# Recognition of uridine kinase by an 83-residue minibinder

Target sequence, uridine kinase: MPEVVGVEEALARASRLSLAASAGGERFVLGLVGPPGVGKSTFARALMESLGGQVCAALFAMDGFHLAHEVLSARGDVDCKGAPETFDAEGYVNLLRRLRARDEEVVWAPVYERSLHNGVAGAVELPASVSFLVTEGNYLLLDSGAWVKVRGLLDEVWFVQGDESVRVQRLAQRHQLHGRSAEAALERATRGVDAQNAVLVTATRDRADLVVDVRGWECTVC

Starting binder sequence: SANPVILSVEFDGETYELLDDAAFREGQDEFFEAASLLSKAVDEGKSEEEIRELFREYRKENGDESPITINALALALDLVRAR

Predicted starting complex, target first:
């Protein structure tokens, strides 16, 4: 069973890991997982802010590996966008392998662009000189398909745990802000694909090296 | 980046903190029933005050027996803000 820590202790651990990676010359890759709406991306940004300029660190995300919206549309899969099969998992695995090998001067990662509903290639610069990498995604600990290959490419993986009711509120709010009716937003957040994905991700919690409890935490860098 | 969500709500002069995970999971059907009613009102353009009044009527009709429906009010108010 992984240890459960609060945000301050998790940030202190990240600081120690990043300084050790910098001093030791070996790259460290930290994975952050959690169900949709839990605040994983918010925690990742707060972590990066807490490191400040004291170390050379970079953040990249699984979200840039969404299959193109046109591809999902052609398959009739837009309604399940966000599920494990709607990502280029092998592409993400390959990016991690390149980052582990650290034999290219720079690796470029994609970013997901909400206004385009798609990933944008060549968006995140990951130079070989960066000793501490943070990546975040829902499925980093999933044990099926190509996702099973991810864990061995990460040095530590932390599971972000939050309040279930808060998670549902965030998801519903996000869906409405992105154009869904309140009824549709509620349905998607409580009984649709987001709920199904949350079950899959939560089942992976015990495979994490650490659980970061963000219940009651208010991010000041948002 | 996320808009803040409501973590506690005032109703009838009392302040309610949202219920813990276990209570929320157990009461999902009651939550969904109330949230569905309020979400429809959000889509109809009702104000926060109208949503609160509709919720008051809902609890009165249902005997005010399920505290999990307070979570439904919080969600509906978040959805009004996002409109």
């Amino acid at each position: 069973m992984p240890e459960v820590v609060g945000v301050e202790e998790a940030l202190a651990r990240a600081s120690r890991l990043s300084l050790a990676a910098s001093a030791g010359g070996e790259r460290f890759v930290l994975g952050l997982v959690g169900p949709p709406g839990v605040g994983k991306s918010t925690f990742a940004r707060a972590l990066m802010e807490s490191l400040g300029g004291q170390v050379c660190a970079a953040l990249f995300a699984m979200d840039g590996f969404h299959l193109a919206h046109e591809v999902l549309s052609a398959r009739g899969d837009v309604d399940c966008k966000g599920a494990p099969e709607t990502f280029d998992a092998e592409g993400y695995v390959n990016l991690l392998r390149r980052l582990r090998a650290r034999d290219e001067e720079v690796v470029w990662a994609p970013v997901y662009e909400r206004s385009l509903h798609n990933g944008v290639a060549g968006a995140v610069e990951l130079p070989a000189s960066v000793s501490f990498l943070v990546t975040e995604g829902n499925y980093l600990l999933l044990d099926s398909g190509a996702w099973v290959k991810v864990r061995g490419l990460l040095d530590e993986v932390w599971f972000v745990q939050g309040d279930e009711s808060v998670r549902v509120q965030r998801l519903a709010q996000r869906h409405q802000l992105h154009g869904r009716s309140a009824e549709a937003a509620l349905e998607r957040a409580t009984r649709g694909v987001d709920a199904q994905n949350a079950v899959l991700v939560t089942a992976t919690r015990d495979r994490a090296d650490l659980v970061v409890d963000v219940r009651g935490w208010e991010c000041t860098v948002c | 980046s996320a808009n803040p969500v409501i973590l506690s709500v005032e109703f009838d002069g009392e302040t309610y903190e949202l219920l813990d995970d276990a209570a929320f999971r157990e009461g999902q059907d009651e939550f969904f029933e109330a949230a569905s009613l309020l979400s429809k009102a959000v889509d109809e353009g009702k104000s926060e005050e109208e949503i609160r009044e509709l919720f008051r009527e809902y609890r009165k009709e249902n005997g005010d027996e399920s505290p999990i429906t307070i979570n439904a009010l919080a969600l509906a108010l978040d959805l009004v803000r996002a409109r």

The site consists mainly of two helical stretches of the target. One carries Glu164, Ser165, Val166, Gln169, Ala172, Gln173 and Gln176. The other begins just after Ser181 and presents Ala182, Glu183, Leu186 and Arg191. The binder meets them with its first and third helices and an N-terminal loop.

All structures and outcomes here are computed rather than measured, each effect reflecting how a predicted interface is rated. Every mutation is in the binder, and each mutant is compared with the parent, the best design up to that point.

## The first helix and the terminal loops

With p.Asp43Glu, the modelled interface deteriorates sharply. In the parent, Asp43 of the first helix lies against target Ser181 and Ala182 and hydrogen-bonds to the backbone of Ala182 and Glu183, despite the latter's negative charge. Backbone NH groups at the start of a helix are natural partners for a carboxylate. Glutamate keeps the charge but adds a methylene, which may spoil that geometry. The mutant cannot be placed reliably on the target.

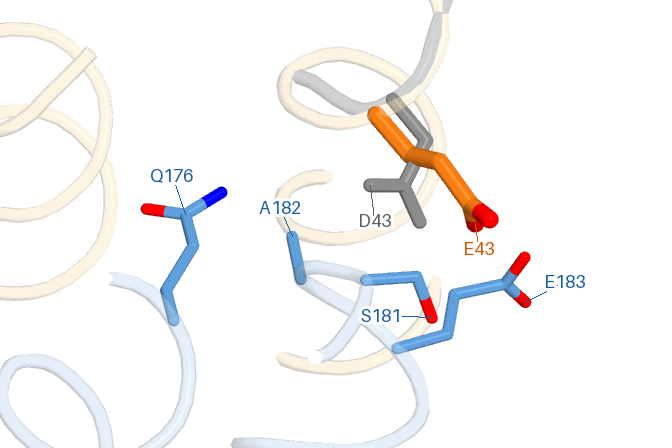
The p.Asp43Glu mutant is laid onto the parent's pose, with the old side chain gray, the new one orange, and target Gln176, Ser181, Ala182 and Glu183 blue. These views use one predicted model apiece and draw its polar contacts as dashes; only those that persist from model to model count as bonds in the text.

Predicted binding is stronger with p.Leu7Arg, in the N-terminal loop. Arginine keeps leucine's contact with target Val166 and adds a salt bridge to Glu218, while binder Val5 also settles against Val166. These gains appear to outweigh the nearby positive charge of target Arg170. The mutant becomes the parent.

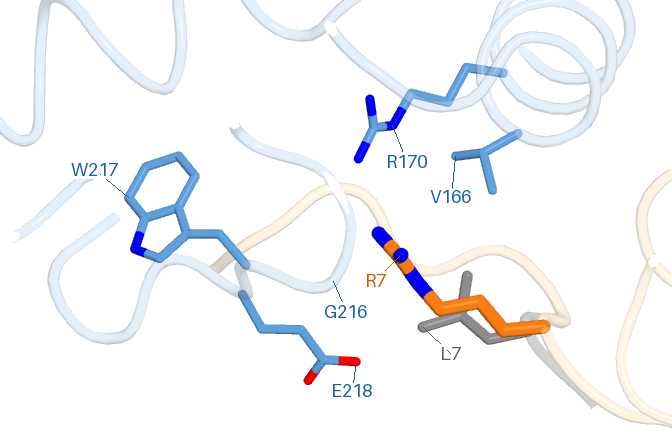
The p.Leu7Arg mutation is shown with target Val166, Arg170, Gly216, Trp217 and Glu218.

When p.Asp43Glu is made in this new parent, computed binding again goes down steeply. No dependable pose replaces the one in which aspartate holds the target backbone, so Arg7 evidently cannot compensate.

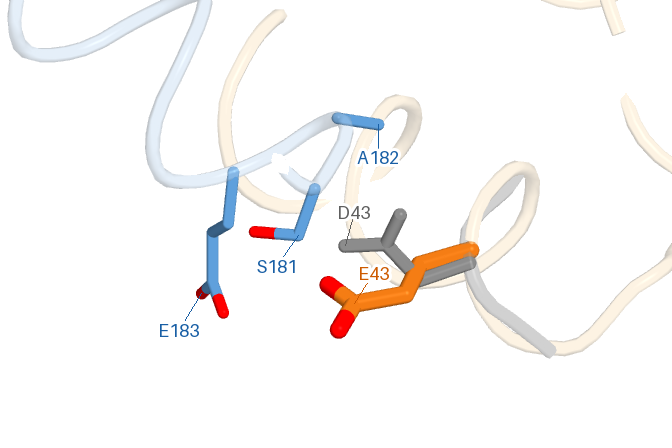
Target Ser181, Ala182 and Glu183 appear beside p.Asp43Glu.

The mutation p.Arg83Ser, at the binder's C-terminus, makes predicted binding much weaker. Both side chains merely graze target Gln176. Elsewhere, binder Lys40 gains a salt bridge to target Glu183 and binder Ser39 loses its contact with that residue. These small shifts do not explain so large an effect.

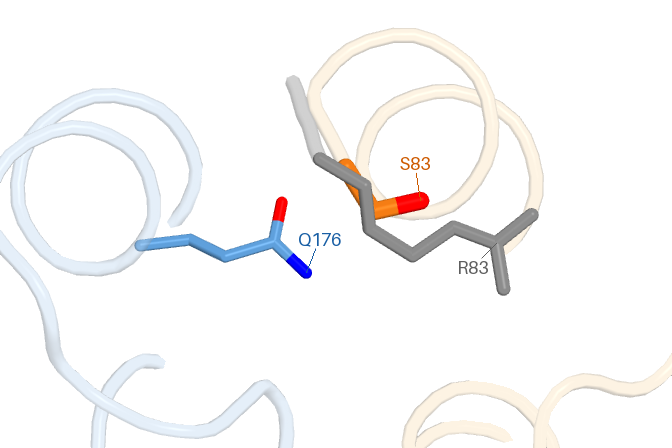
The p.Arg83Ser mutation is shown with target Gln176.

With p.Asp43Gly, the modelled interface deteriorates severely, and the binder's placement becomes uncertain. Glycine removes any repulsion from target Glu183, but also the side chain that bonds to the backbone there. That loss is a likely cause, perhaps compounded by glycine's low helix propensity.

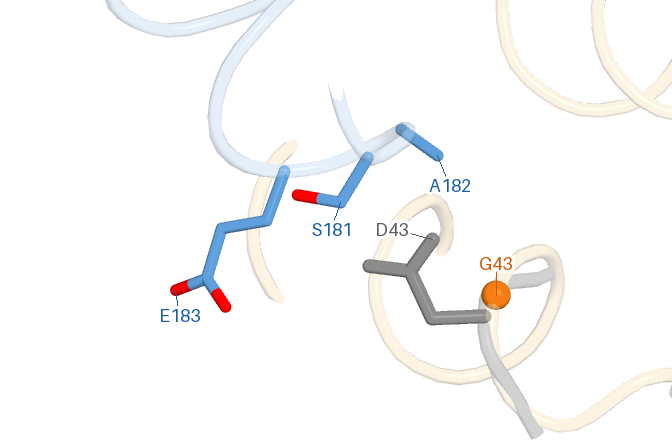
This view of p.Asp43Gly includes target Ser181, Ala182 and Glu183.

Computed binding goes up with p.Arg25Lys, earlier in the first helix. Arginine only brushes target Glu164, and lysine, which keeps the positive charge, has no persistent target partner. The contacts leave the gain unexplained. Lys25 is carried forward alongside Arg7.

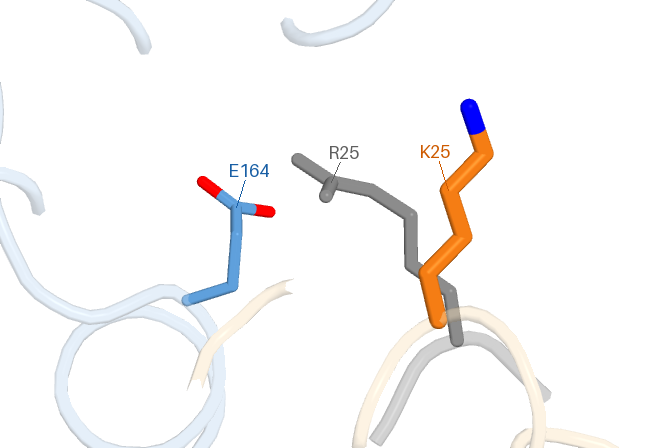
Target Glu164 is drawn with p.Arg25Lys.

## Along the target's glutamines

In the third helix, p.Leu79His leaves predicted binding far weaker. The parent's leucine nestles among target Ala172, Gln176 and Ala182, spanning both helical stretches, and its backbone hydrogen-bonds to Gln176. The mutant has no trustworthy pose. A flat, polar imidazole is probably a poor match for a surface lined with alanine methyl groups.

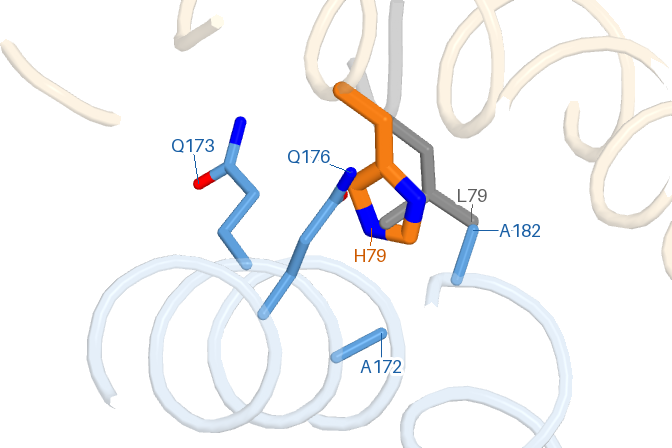
The p.Leu79His mutation is shown with target Ala172, Gln173, Gln176 and Ala182.

One position earlier, p.Asp78Ser improves the modelled interface. Aspartate hydrogen-bonds to target Gln169, whereas serine rests against Gln169 and bonds to Gln173, which binder Leu79 now also touches. Binder Val5 loses contact with target Gln169, binder Arg7 leaves Val166, and a salt bridge between binder Asp21 and target Arg215 disappears. The small hydroxyl side chain seems to fit the glutamines well enough to offset these losses. Ser78 joins the parent.

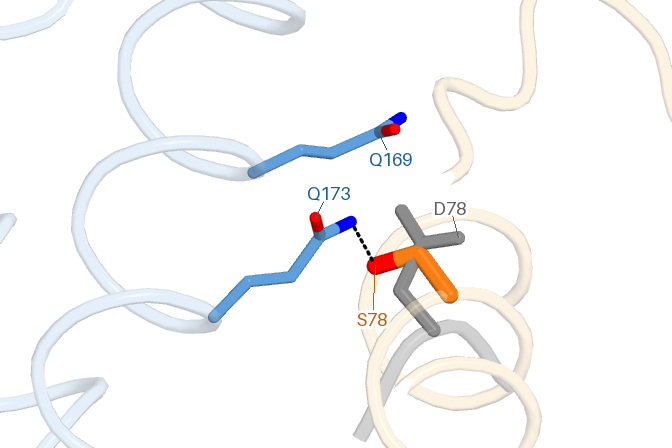
Target Gln169 and Gln173 appear with p.Asp78Ser.

With p.Ser78Tyr, computed binding goes down. Tyrosine still hydrogen-bonds to target Gln173 and lies against both it and Gln169, while binder Leu75 gains contact with target Val168. Binder Leu79, however, loses its contact with Gln173 and its backbone bond to Gln176. The bulky ring may keep the neighbouring part of the helix from seating closely.

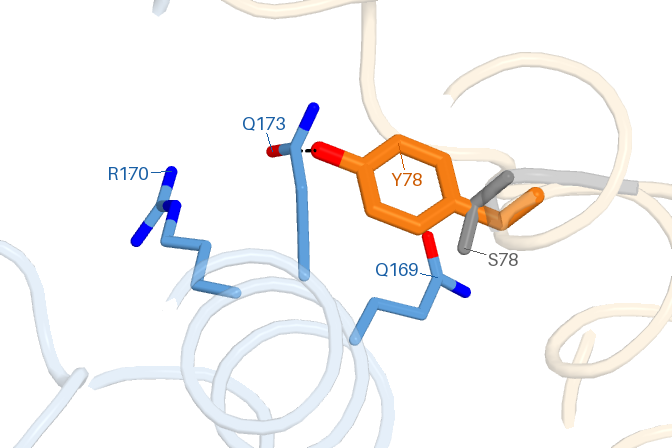
This view of p.Ser78Tyr includes target Gln169, Arg170 and Gln173.

Near the end of the third helix, p.Ala82Val leaves predicted binding about the same. Alanine touches target Gln173, and valine reaches Leu177 as well, but the backbone bond from binder Leu79 to target Gln176 is lost. Gain and loss may roughly cancel. The parent keeps Ala82.

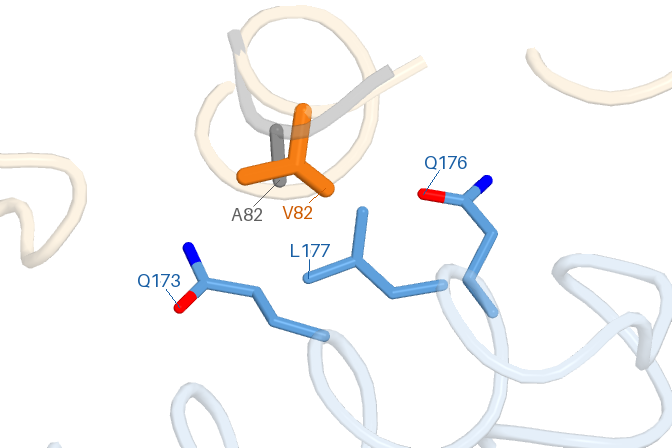
The p.Ala82Val mutation is shown with target Gln173, Gln176 and Leu177.

The modelled interface holds steady with p.Ile6Met, in the N-terminal loop. Either residue hydrogen-bonds to target Gln169 through its own backbone, which plausibly explains why the exchange matters little. Added contacts from binder Pro4, Arg7 and Phe24 to target Gln173, Val166 and Val168, respectively, bring no clear benefit, and Ile6 stays.

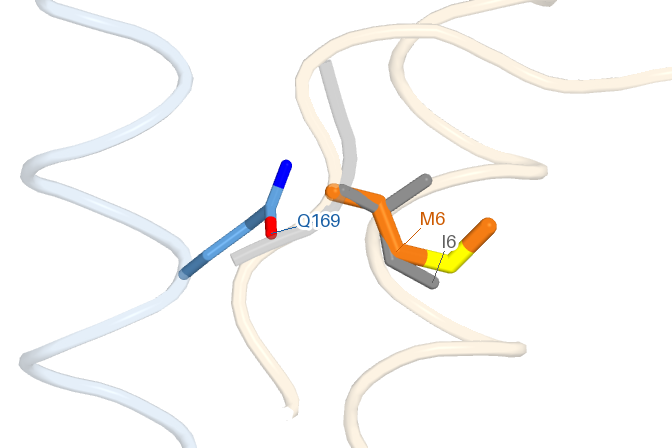
Target Gln169 is drawn with p.Ile6Met.

## Where the target's helices begin

With p.Asp43Ile, predicted binding is much weaker. Isoleucine's branched hydrocarbon cannot accept the hydrogen bonds that aspartate takes from target Ala182 and Glu183. Their loss probably accounts for the lack of any well-defined placement for this mutant.

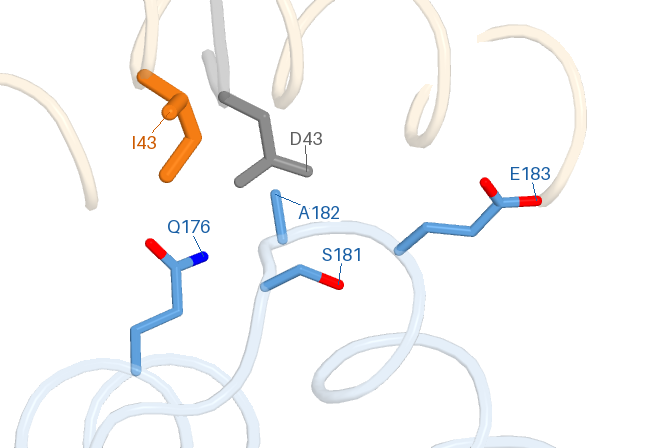
This view of p.Asp43Ile includes target Gln176, Ser181, Ala182 and Glu183.

The isomeric mutation p.Asp43Leu sends computed binding far down as well. Here a pose is available: leucine touches target Ala182 but makes none of aspartate's hydrogen bonds. Binder Ser39 and Val42 lose contact with Ala182, and Ser39 with Glu183 too. Further away, binder Arg7 bonds to the backbone of target Trp217, and binder Phe24 and Phe31 reach Val168, without rescuing the design. Since leucine favors helices, the result points to lost polar contacts more than to helix stability.

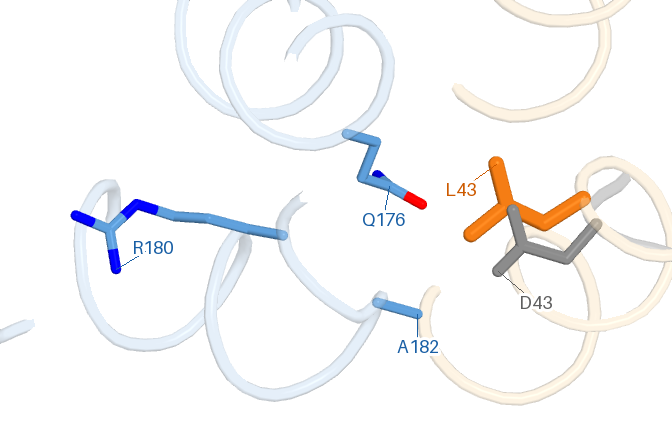
For p.Asp43Leu, the parent is laid onto the mutant's pose, with target Gln176, Arg180 and Ala182 drawn.

The modelled interface deteriorates greatly with p.Asn71Arg, in the third helix. Asparagine hydrogen-bonds to target Ser165, which arginine scarcely contacts. Binder Asp21 also loses its bond to the backbone of target Glu164, Phe24 its contact with target Ser165, and Leu79 its backbone bond to target Gln176. New contacts form with target Val166, Val168 and Thr190, but the pattern suggests that a long, charged side chain unsettles a close polar fit.

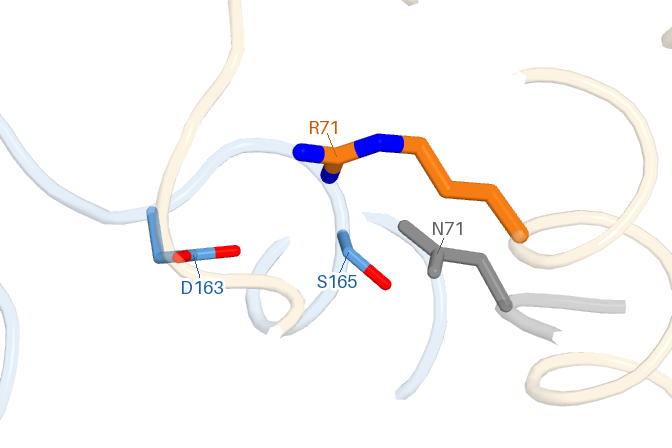
Target Asp163 and Ser165 appear with p.Asn71Arg.

With p.Arg7Leu, which restores the starting residue, computed binding is essentially unchanged. In this parent, Arg7 forms its salt bridge with target Asp163 and remains near Arg170, while leucine only skims Val166. Giving up an attraction and a repulsion together may cost little, and arginine's earlier advantage seems to depend on the rest of the design. The parent keeps Arg7.

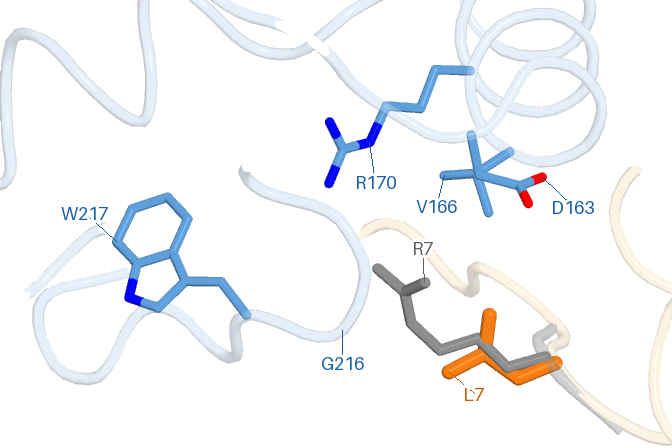
The p.Arg7Leu mutation is shown with target Asp163, Val166, Arg170, Gly216 and Trp217.

## The interface as a whole

The best design in the series carries p.Leu7Arg, p.Arg25Lys and p.Asp78Ser. Its predicted binding is far stronger than that of the starting binder, and its interface is modelled with confidence.

Its sequence is: SANPVIRSVEFDGETYELLDDAAFKEGQDEFFEAASLLSKAVDEGKSEEEIRELFREYRKENGDESPITINALALALSLVRAR

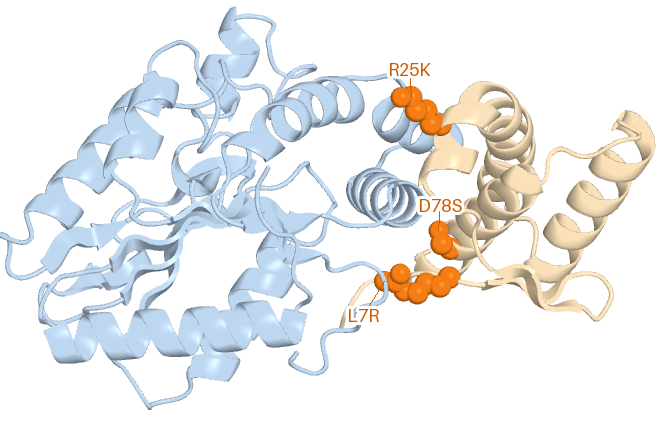
The whole final complex shows the target in pale blue and the binder in pale orange, with side chains that differ from the start as orange spheres.

The predictions favor short polar side chains where the target's helices begin. Binder position 43 calls for aspartate, bonded to the backbone of target Ala182 and Glu183; glutamate, glycine, isoleucine and leucine all fare far worse. Position 71 favors asparagine over arginine, opposite target Ser165. Further along the third helix, the preferred arrangement is a small serine at 78, facing target Gln169 and Gln173, beside an aliphatic leucine at 79, against Ala172 and Ala182. Aspartate or tyrosine at 78 and histidine at 79 are best avoided.

Binder Phe24, Phe32, Ala35 and Leu75 supply further packing, although no mutant tests them. At the margins, the predictions tolerate methionine at 6, valine at 82 and, in the final background, either arginine or leucine at 7. They also favor lysine over arginine at 25 and, strongly, arginine over serine at 83, so a residue with little target contact should not be assumed free to change.